# Substitutions in a nanobody designed against a Streptomyces nucleotidyltransferase domain

Our target was a nucleotidyltransferase domain-containing protein from Streptomyces.

Target sequence: MITPDGARLVREHTVYSCVMGSRAFGLATAGSDTDRRGVFLAPTPLFWGFTKPPSHVEGPAEEQFSWELERFCELALRANPNVLECLHSPLVERIDATGRELVALRSAFLSRS

Starting nanobody, numbered sequentially along the chain: DVQLVESGGGLVQPGGSLRLSCAASGRTSGIYYVGWFRQAPGKAREFVVAIYNDDRTVDAVSLEGRFTISRDNAKNTVYLQINSLRPEDTAVYYCASSSSEPTGSARRPRNYDYWGQGTLVTVSS

Backbone model:
């Protein structure tokens, strides 16, 4: 049974990544931290070992937090404000085709609230 | 609500070791993670280490592994083992917990719902 490497999951399988906080809203100073949020989709082979990927990963950067995609969607369906704010960030740093589909669903998540 | 009480602080010599305890009471079954912070006089509160309910840990890189967190679920207690104590480790140590699902870094004090009163660790030669 192989335990997933969280840093590798974020580095290799992030489908969406954005900046939040003061930098996202133009309030940053030279000393401000970059508060990053991401969404990753773990590769299918991890489930063959009966080891589930983690629901979230801290890092690899110090102010970086990433959700696993299924968990992210669960929180979004429950109108979690941090997850919904993440989908509306003006500063998107990484996005692939899966990430674009996720962003396209944001109005559906809001209608549930 | 969750109440947190730290204990185990005191005066210790450089190079020594100390174990701090954080006893939780109240609605402890809802805790997602527990973290340790410290604050030296005149300095900002500093993250030390945290443990999630699935036993994964996050530590402050600058502390180079001298701080180890562990948990005893039967006692609802989280421990901070501090090894190779140095004078710069002198601070009030706080434990904190979050009953919210993780949506941000455990390194940030604002992501914690409940805080203990703190326990003083003094390292003097």
């Amino acid at each position: 049974m192989i335990t997933p490497d969280g840093a590798r999951l974020v580095r290799e399988h992030t489908v969406y990544s954005c900046v939040m906080g003061s930098r996202a809203f133009g309030l940053a100073t030279a000393g401000s931290d970059t508060d990053r949020r991401g969404v990753f989709l773990a590769p299918t082979p991890l489930f063959w070992g009966f080891t589930k990927p983690p629901s979230h990963v801290e890092g690899p950067a110090e102010e970086q937090f990433s959700w696993e995609l299924e968990r992210f969607c669960e929180l979004a369906l429950r109108a979690n404000p941090n997850v919904l704010e993440c989908l509306h960030s003006p500063l998107v740093e990484r996005i692939d085709a899966t990430g674009r589909e996720l962003v396209a669903l944001r109005s559906a998540f809001l209608s549930r609230s | 609500d969750v109440q947190l009480v730290e204990s185990g602080g005191g005066l210790v010599q450089p190079g020594g070791s100390l174990r701090l305890s954080c006893a939780a009471s109240g609605r402890t079954s809802g805790i997602y993670y527990v973290g340790w912070f410290r604050q030296a006089p005149g300095k900002a509160r500093e993250f030390v280490v945290a443990i999630y309910n699935d036993d994964r840990t996050v530590d402050a890189v600058s502390l180079e592994g001298r701080f180890t967190i562990s948990r005893d679920n039967a006692k609802n207690t989280v421990y901070l083992q501090i090894n190779s104590l140095r004078p710069e480790d002198t601070a009030v140590y706080y434990c904190a917990s979050s009953s919210s699902e993780p949506t941000g870094s455990a390194r940030r004090p604002r992501n914690y719902d409940y805080w203990g009163q703190g326990t003083l660790v003094t390292v003097s030669s």

All structures and effects on binding described here were predicted by computation, not measured.

## 1. Mutant R56Y, R108T

We began with two binder arginines, R56Y in CDR2 and R108T in CDR3. R56 had hydrogen-bonded to the backbone of target H56, while R108 formed salt bridges with target D35 and E63. In this mutant, the predicted hold on the target was weaker. No reliable binding arrangement emerged. Losing charge pairing with an acidic patch may have hurt, but we could not separate the substitutions, and the starting design remained the current lead.

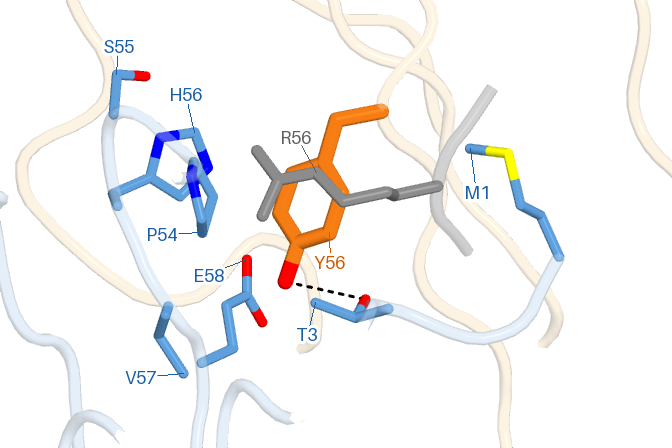
R56Y near target P54, H56 and E58, with the old side chain gray, the new one orange and target residues blue. Each close-up shows one of several predicted models, with close polar atoms joined by dashes; some don't hold up in repeat predictions, and the text doesn't count them.

## 2. Mutant R107N

Next came R107N, at a CDR3 arginine that made a salt bridge with target E58. Binding dropped, according to the model. The complex was too uncertain to read, but asparagine is shorter and neutral, so it presumably could not replace that charge pair. We kept R107.

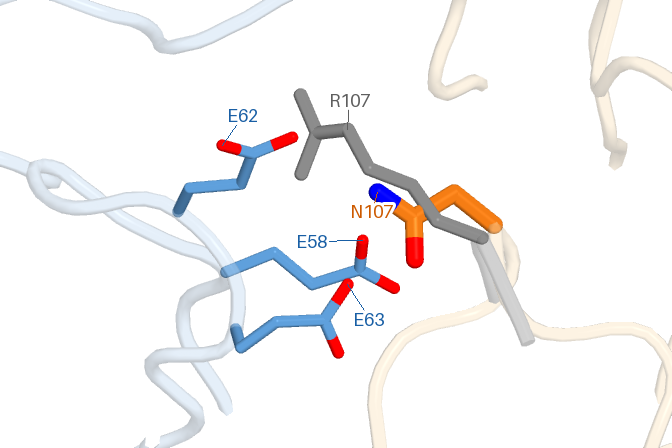
R107N with target E58, E62 and E63.

## 3. Mutant A106N

One step back along CDR3, A106N changed a residue whose backbone hydrogen-bonded to target E58. Modeling suggested that the binder lost affinity, and it offered no trustworthy pose. Asparagine retains the backbone group, so its larger side chain may have crowded the approach to the glutamate. Alanine stayed.

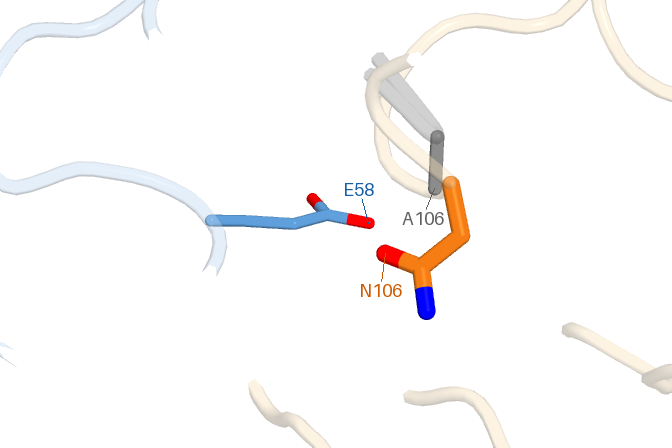
A106N beside target E58.

## 4. Mutant V58S, T103S

This mutant combined V58S in CDR2 with T103S in CDR3. Binder V58 had rested against target E58. T103 lay against target W67 and N82, hydrogen-bonding to N82 and, through its backbone, to target R37. Relative to the current lead, the pair made the predicted interaction weaker, and we dropped it. The binder's placement was unresolved. Each substitution removed nonpolar surface, so either could have loosened the packing.

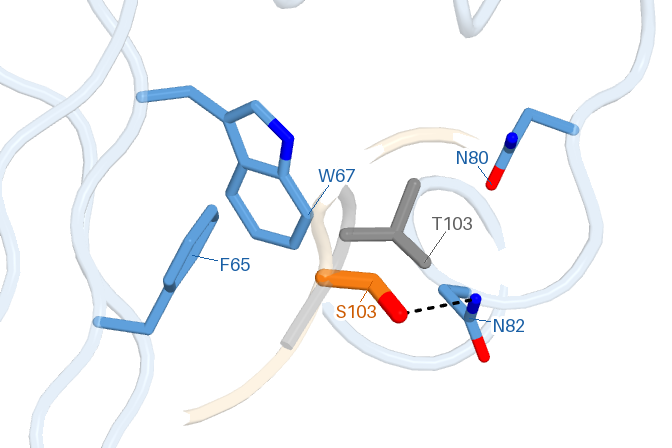
T103S among target F65, W67, N80 and N82.

## 5. Mutant Y52F, S105G

Here Y52F in CDR2 and S105G in CDR3 each removed a hydroxyl. Both original residues had hydrogen-bonded to target E58, and Y52 also leaned on target H56. The modeled interaction lost strength against the current lead. With no dependable structure, we could only infer that the glutamate missed one or both donors. Neither substitution was kept.

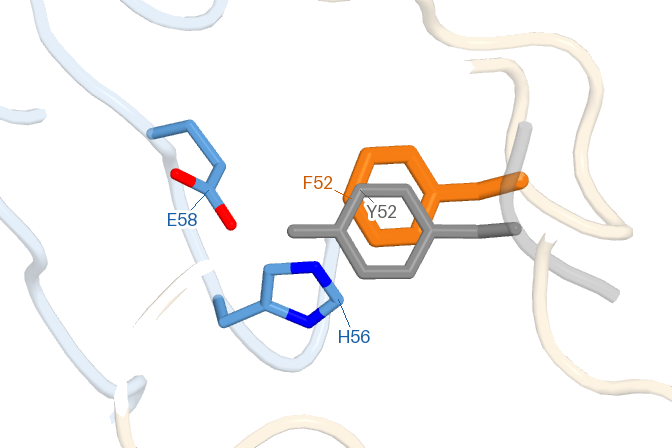
Y52F with target H56 and E58.

## 6. Mutant S105D

S105D on its own put an acid in place of the binder serine that bonded to target E58. The binder's computed hold was weaker, so serine remained. Although the geometry was uncertain, repulsion was a plausible cause, since target E58, E62 and E63 all lay nearby.

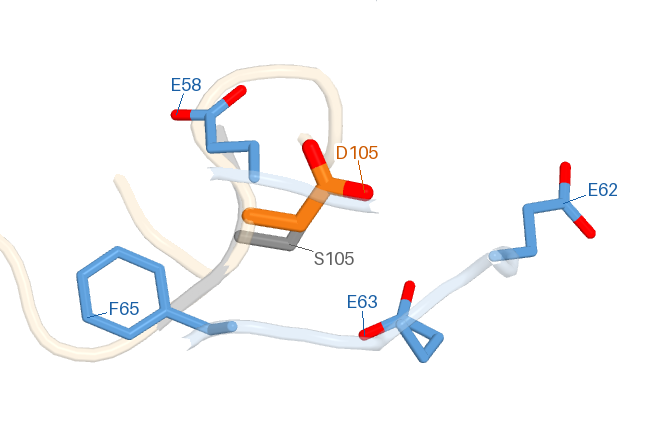
S105D near target E58, E62, E63 and F65.

## 7. Mutant Y52F, G104W

We then paired Y52F with G104W in CDR3. Binder Y52 had contacted target H56 and E58, whereas G104 only grazed target R37, E58 and F65. Predicted binding fell, and the pair was set aside. No convincing complex formed in the model. Tryptophan may have been too large for the space, but the missing tyrosine hydroxyl could also have been responsible.

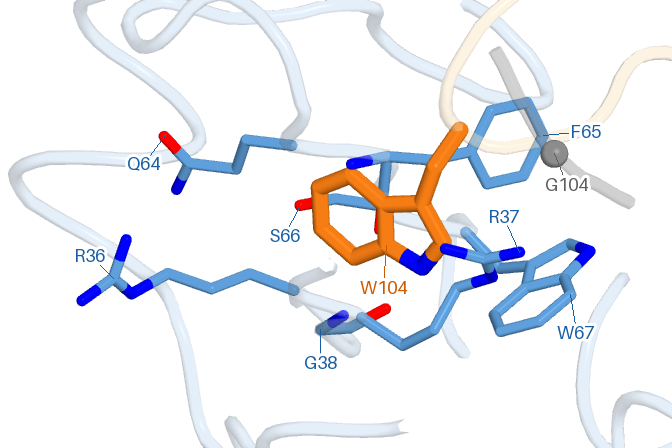
G104W laid onto the earlier design's pose, near target R37, F65 and W67.

## 8. Mutant Y52F

Now we had Y52F alone, preserving the ring that sat against target H56 but removing the hydroxyl that bonded to target E58. Modeling suggested that the binder lost affinity, again without a settled pose. This pointed to the hydroxyl as important, and it meant that Y52F might account for the losses in mutants 5 and 7. Tyrosine stayed.

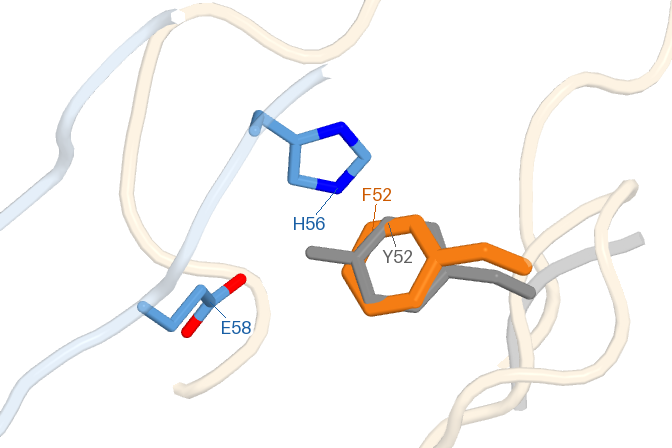
Y52F alongside target H56 and E58.

## 9. Mutant S105P

S105P replaced the CDR3 serine, a hydrogen-bond donor to target E58, with proline. Relative to the current lead, it made the predicted interaction stronger. P105 gave up that bond and nestled against target E58, E63 and F65, while binder E101 gained contact with target L75. The ring probably supplied compact packing and restrained the loop in a useful shape. This mutant became the current lead.

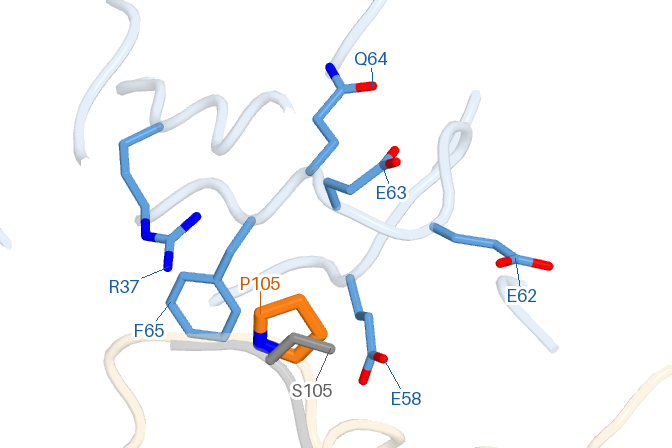
S105P among target R37, E58, E63 and F65.

## 10. Mutant P105R

At the same position, P105R exchanged the proline lying against target E58, E63 and F65 for arginine. The computed interaction lost strength against the current lead, and no pose could be trusted. A positive charge might seem suited to those glutamates, but a compact shape apparently mattered more. We retained proline.

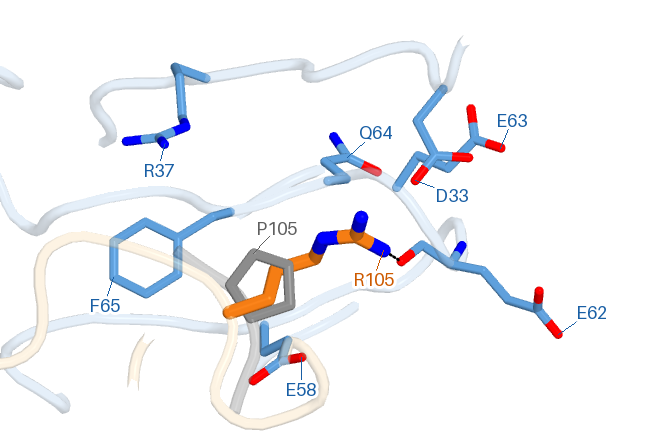
P105R near target E58, E62, E63 and F65.

## 11. Mutant Y52N

Back in CDR2, Y52N put a small amide where tyrosine had touched target H56 and bonded to target E58. The predicted hold on the target was weaker, with the binder's position left unclear. Asparagine can donate a hydrogen bond, but it probably lacked the reach and the flat packing surface. Taken with Y52F, this suggested that the site used both ring and hydroxyl, and Y52 remained.

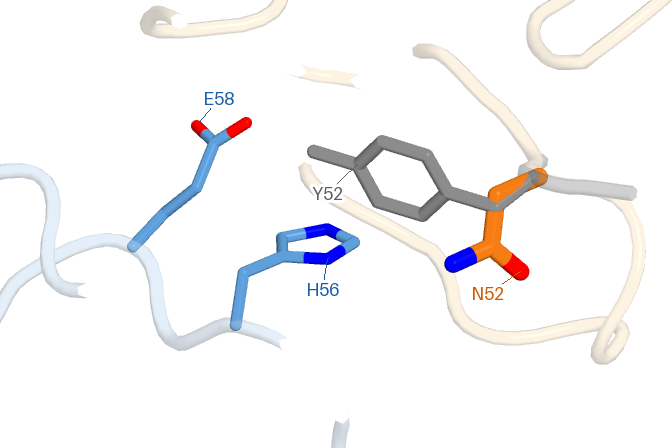
Y52N with target H56 and E58.

## 12. Mutant T103Y, A106S

This mutant carried T103Y and A106S, both in CDR3. T103 had contacted target R37, W67 and N82, and the backbone of A106 had bonded to target E58. Binding rose, according to the model. Y103 kept the backbone bond to R37 and the packing on W67 and N82, but lost the hydrogen bond to N82. S106 kept its backbone bond to E58 and added one from its hydroxyl, perhaps fitting where asparagine had been too bulky. Either substitution could have driven the gain, and both entered the current lead.

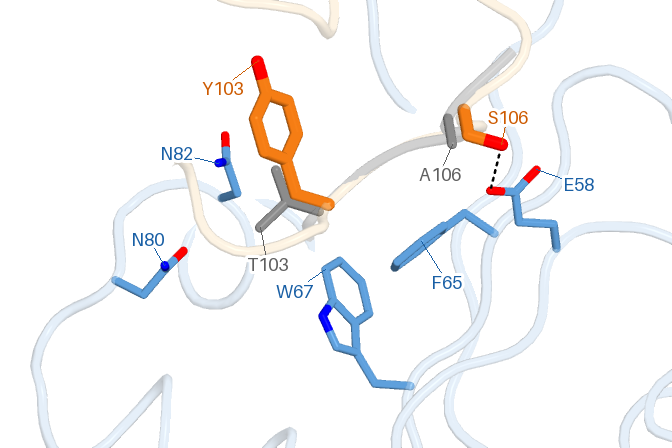
T103Y and A106S with target E58, F65, W67 and N82.

## 13. Mutant P102E, P105H

P102E and P105H replaced two CDR3 prolines. In the current lead, P102 sat against target H56 and F65, and P105 against target E63. Modeling suggested that the binder lost a great deal of affinity, and no credible arrangement was found. The loop had probably lost both rigidity and snug packing, though we could not apportion the damage. Both prolines stayed.

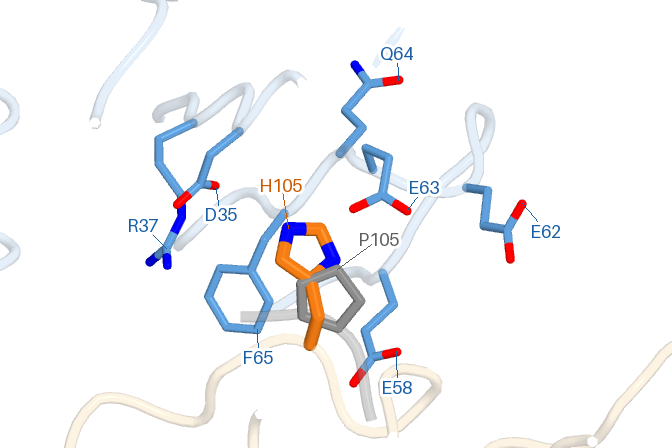
P105H near target R37, E58, E63 and F65.

## 14. Mutant R56Y, P109E

R56Y returned, this time with P109E in CDR3. Binder R56 now touched target P54 and hydrogen-bonded to the side chain and backbone of target H56; P109 had no persistent target contact. Relative to the current lead, the pair made the predicted interaction stronger, and we carried both forward.

Y56 lay along target P54, H56 and V57 and bonded to the backbone of target E58, while E109 made no lasting contact. The ring's fit along this strand was the likelier explanation, although it was not isolated. In hindsight, R108T became the suspect in mutant 1, with the caution that the background had also changed.

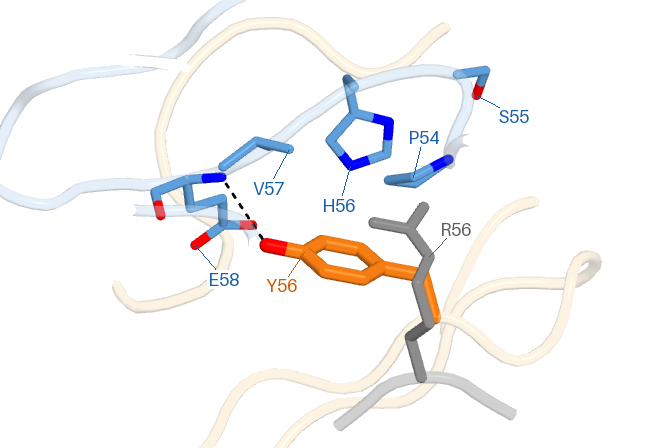
R56Y along target P54, H56, V57 and E58.

## 15. Mutant Y56G, R107S

Next, Y56G and R107S shortened two binder side chains. Y56 had covered target P54, H56 and V57 and bonded to the backbone of target E58, while R107 now rested on target E62. The modeled interaction lost much of its strength against the current lead. G56 made no consistent contact, and S107 merely brushed target E58. Both positions had surrendered contact surface, so either or both may have mattered. We discarded the pair.

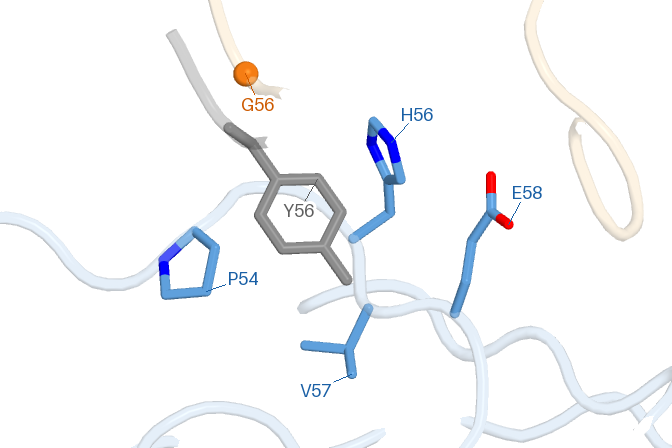
Y56G with target P54, H56, V57 and E58.

## 16. Mutant G104A, R110N

G104A and R110N both fell in CDR3. G104 had only skimmed target R37, E58 and F65, and R110 had no regular target contact. In this mutant, the predicted hold was stronger, and it became the current lead.

A104 touched the same residues just as lightly, and N110 did not engage the target. Binder Y103 recovered its backbone bond to target R37, which had lapsed in the previous lead, but lost packing against target R37 and W67. These contacts did not clearly explain the gain. Alanine may have stiffened the loop, but R110N could also have contributed.

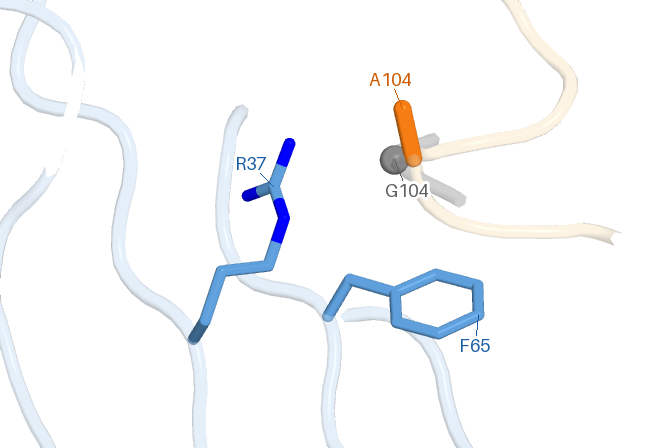
G104A beside target R37 and F65.

## 17. Mutant Y103T, P105S

Y103T and P105S restored two starting residues. Binder Y103 had bonded through its backbone to target R37 and lain against target N82, while P105 touched target E63. Computed binding dropped sharply, so we kept tyrosine and proline.

T103 regained its packing on target W67 and its bond to N82, S105 bonded to target E58, and the backbone of binder P102 bonded to W67. Elsewhere, binder D54 lost its bond to the backbone of target S55, and binder R107 lost a salt bridge with target E62. Even relief of a like-charge encounter between binder R108 and target R37 did not compensate. The local hydrogen bonds seemed to come at the expense of the wider fit.

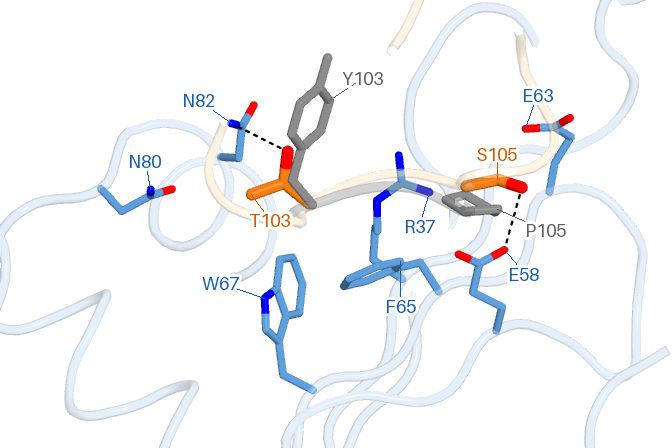
Y103T and P105S with target R37, E58, E63, W67 and N82.

## 18. Mutant Y56L

Y56L alone replaced the CDR2 tyrosine that spanned target P54, H56 and V57 and bonded to the backbone of target E58. Modeling suggested that the binder lost affinity. L56 packed only against H56, and binder D54 shifted its bond from the backbone of target S55 to the side chain. A hydrophobic residue was apparently not enough without tyrosine's broad ring and hydroxyl. Y56 stayed.

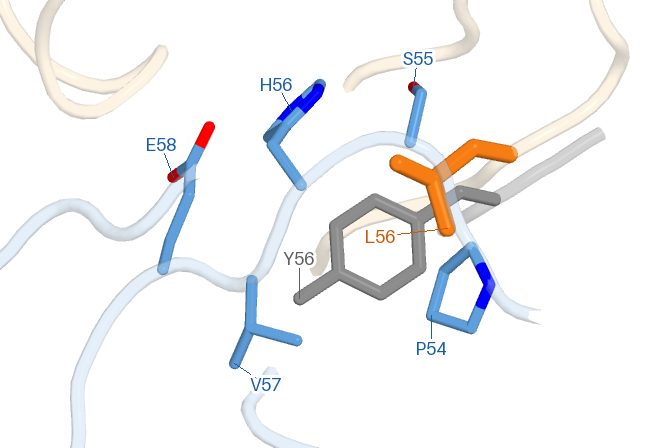
Y56L near target P54, S55, H56, V57 and E58.

## 19. Mutant Y103Q, P105S

Y103Q and P105S changed the binder tyrosine contacting target R37 and N82 and the proline contacting target E63. Relative to the current lead, they made the predicted interaction far weaker, and neither was kept.

Q103 preserved the tyrosine's contacts and added a bond to N82, while S105 bonded to target E58. However, binder D54 lost its bond to the backbone of target S55, and binder R107 and R108 lost salt bridges with target E62 and D35, respectively. P105S, shared with mutant 17, was a plausible cause given proline's benefit in mutant 9, although losing Y103 may also have hurt.

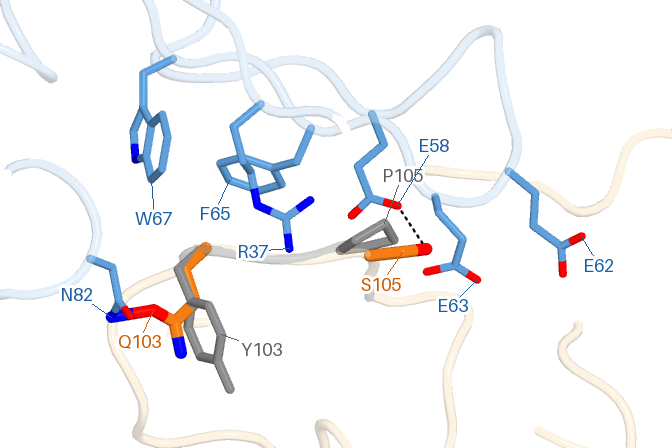
Y103Q and P105S with target R37, E58, E63, W67 and N82.

## What this target wants from a binder

The best design overall was mutant 16, carrying R56Y, T103Y, G104A, S105P, A106S, P109E and R110N. It was predicted to bind far better than the starting nanobody, with a confidently modeled interface.

Final sequence: DVQLVESGGGLVQPGGSLRLSCAASGRTSGIYYVGWFRQAPGKAREFVVAIYNDDYTVDAVSLEGRFTISRDNAKNTVYLQINSLRPEDTAVYYCASSSSEPYAPSRRENNYDYWGQGTLVTVSS

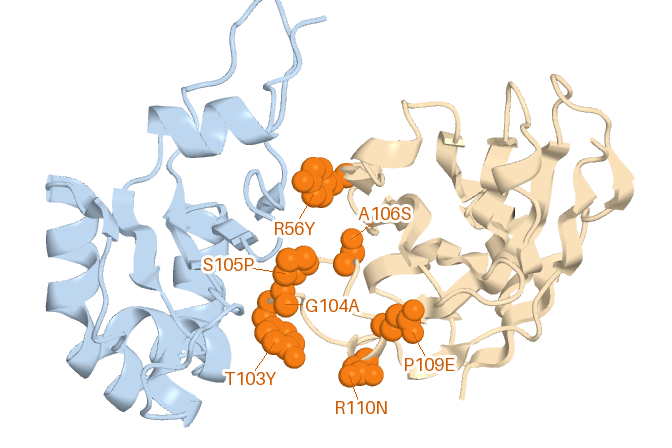
The whole final complex, with the target pale blue, the binder pale orange and side chains that differ from the start as orange spheres.

In CDR2, the predictions favored tyrosines at binder positions 52 and 56, with rings against the target strand around H56 and hydrogen bonds to the side chain and backbone of target E58. That glutamate was the hub of the interface: binder V58 packed against it, and a small donor, S106, reached it from CDR3.

In CDR3, they favored a compact, probably rigid loop. P105 had the clearest support, since it helped on its own, and P102 sat against target H56 and F65. Y103 beside target N82 and A104 belonged to the best combination, though neither was tested alone. Charged binder residues flanked this stretch, with E101 paired to target R71, R107 to target E62, and R108 to target D35 and E63. Positions 109 and 110 made no steady contact, so their role remained unclear.

The predictions argued against removing the ring or hydroxyl at binder position 52, swapping tyrosine for leucine at 56, placing a charge at 105, or using asparagine at 106 or 107. They also warned against judging a substitution by its own hydrogen bonds, because mutants that gained them locally could still lose the fit across the rest of the interface.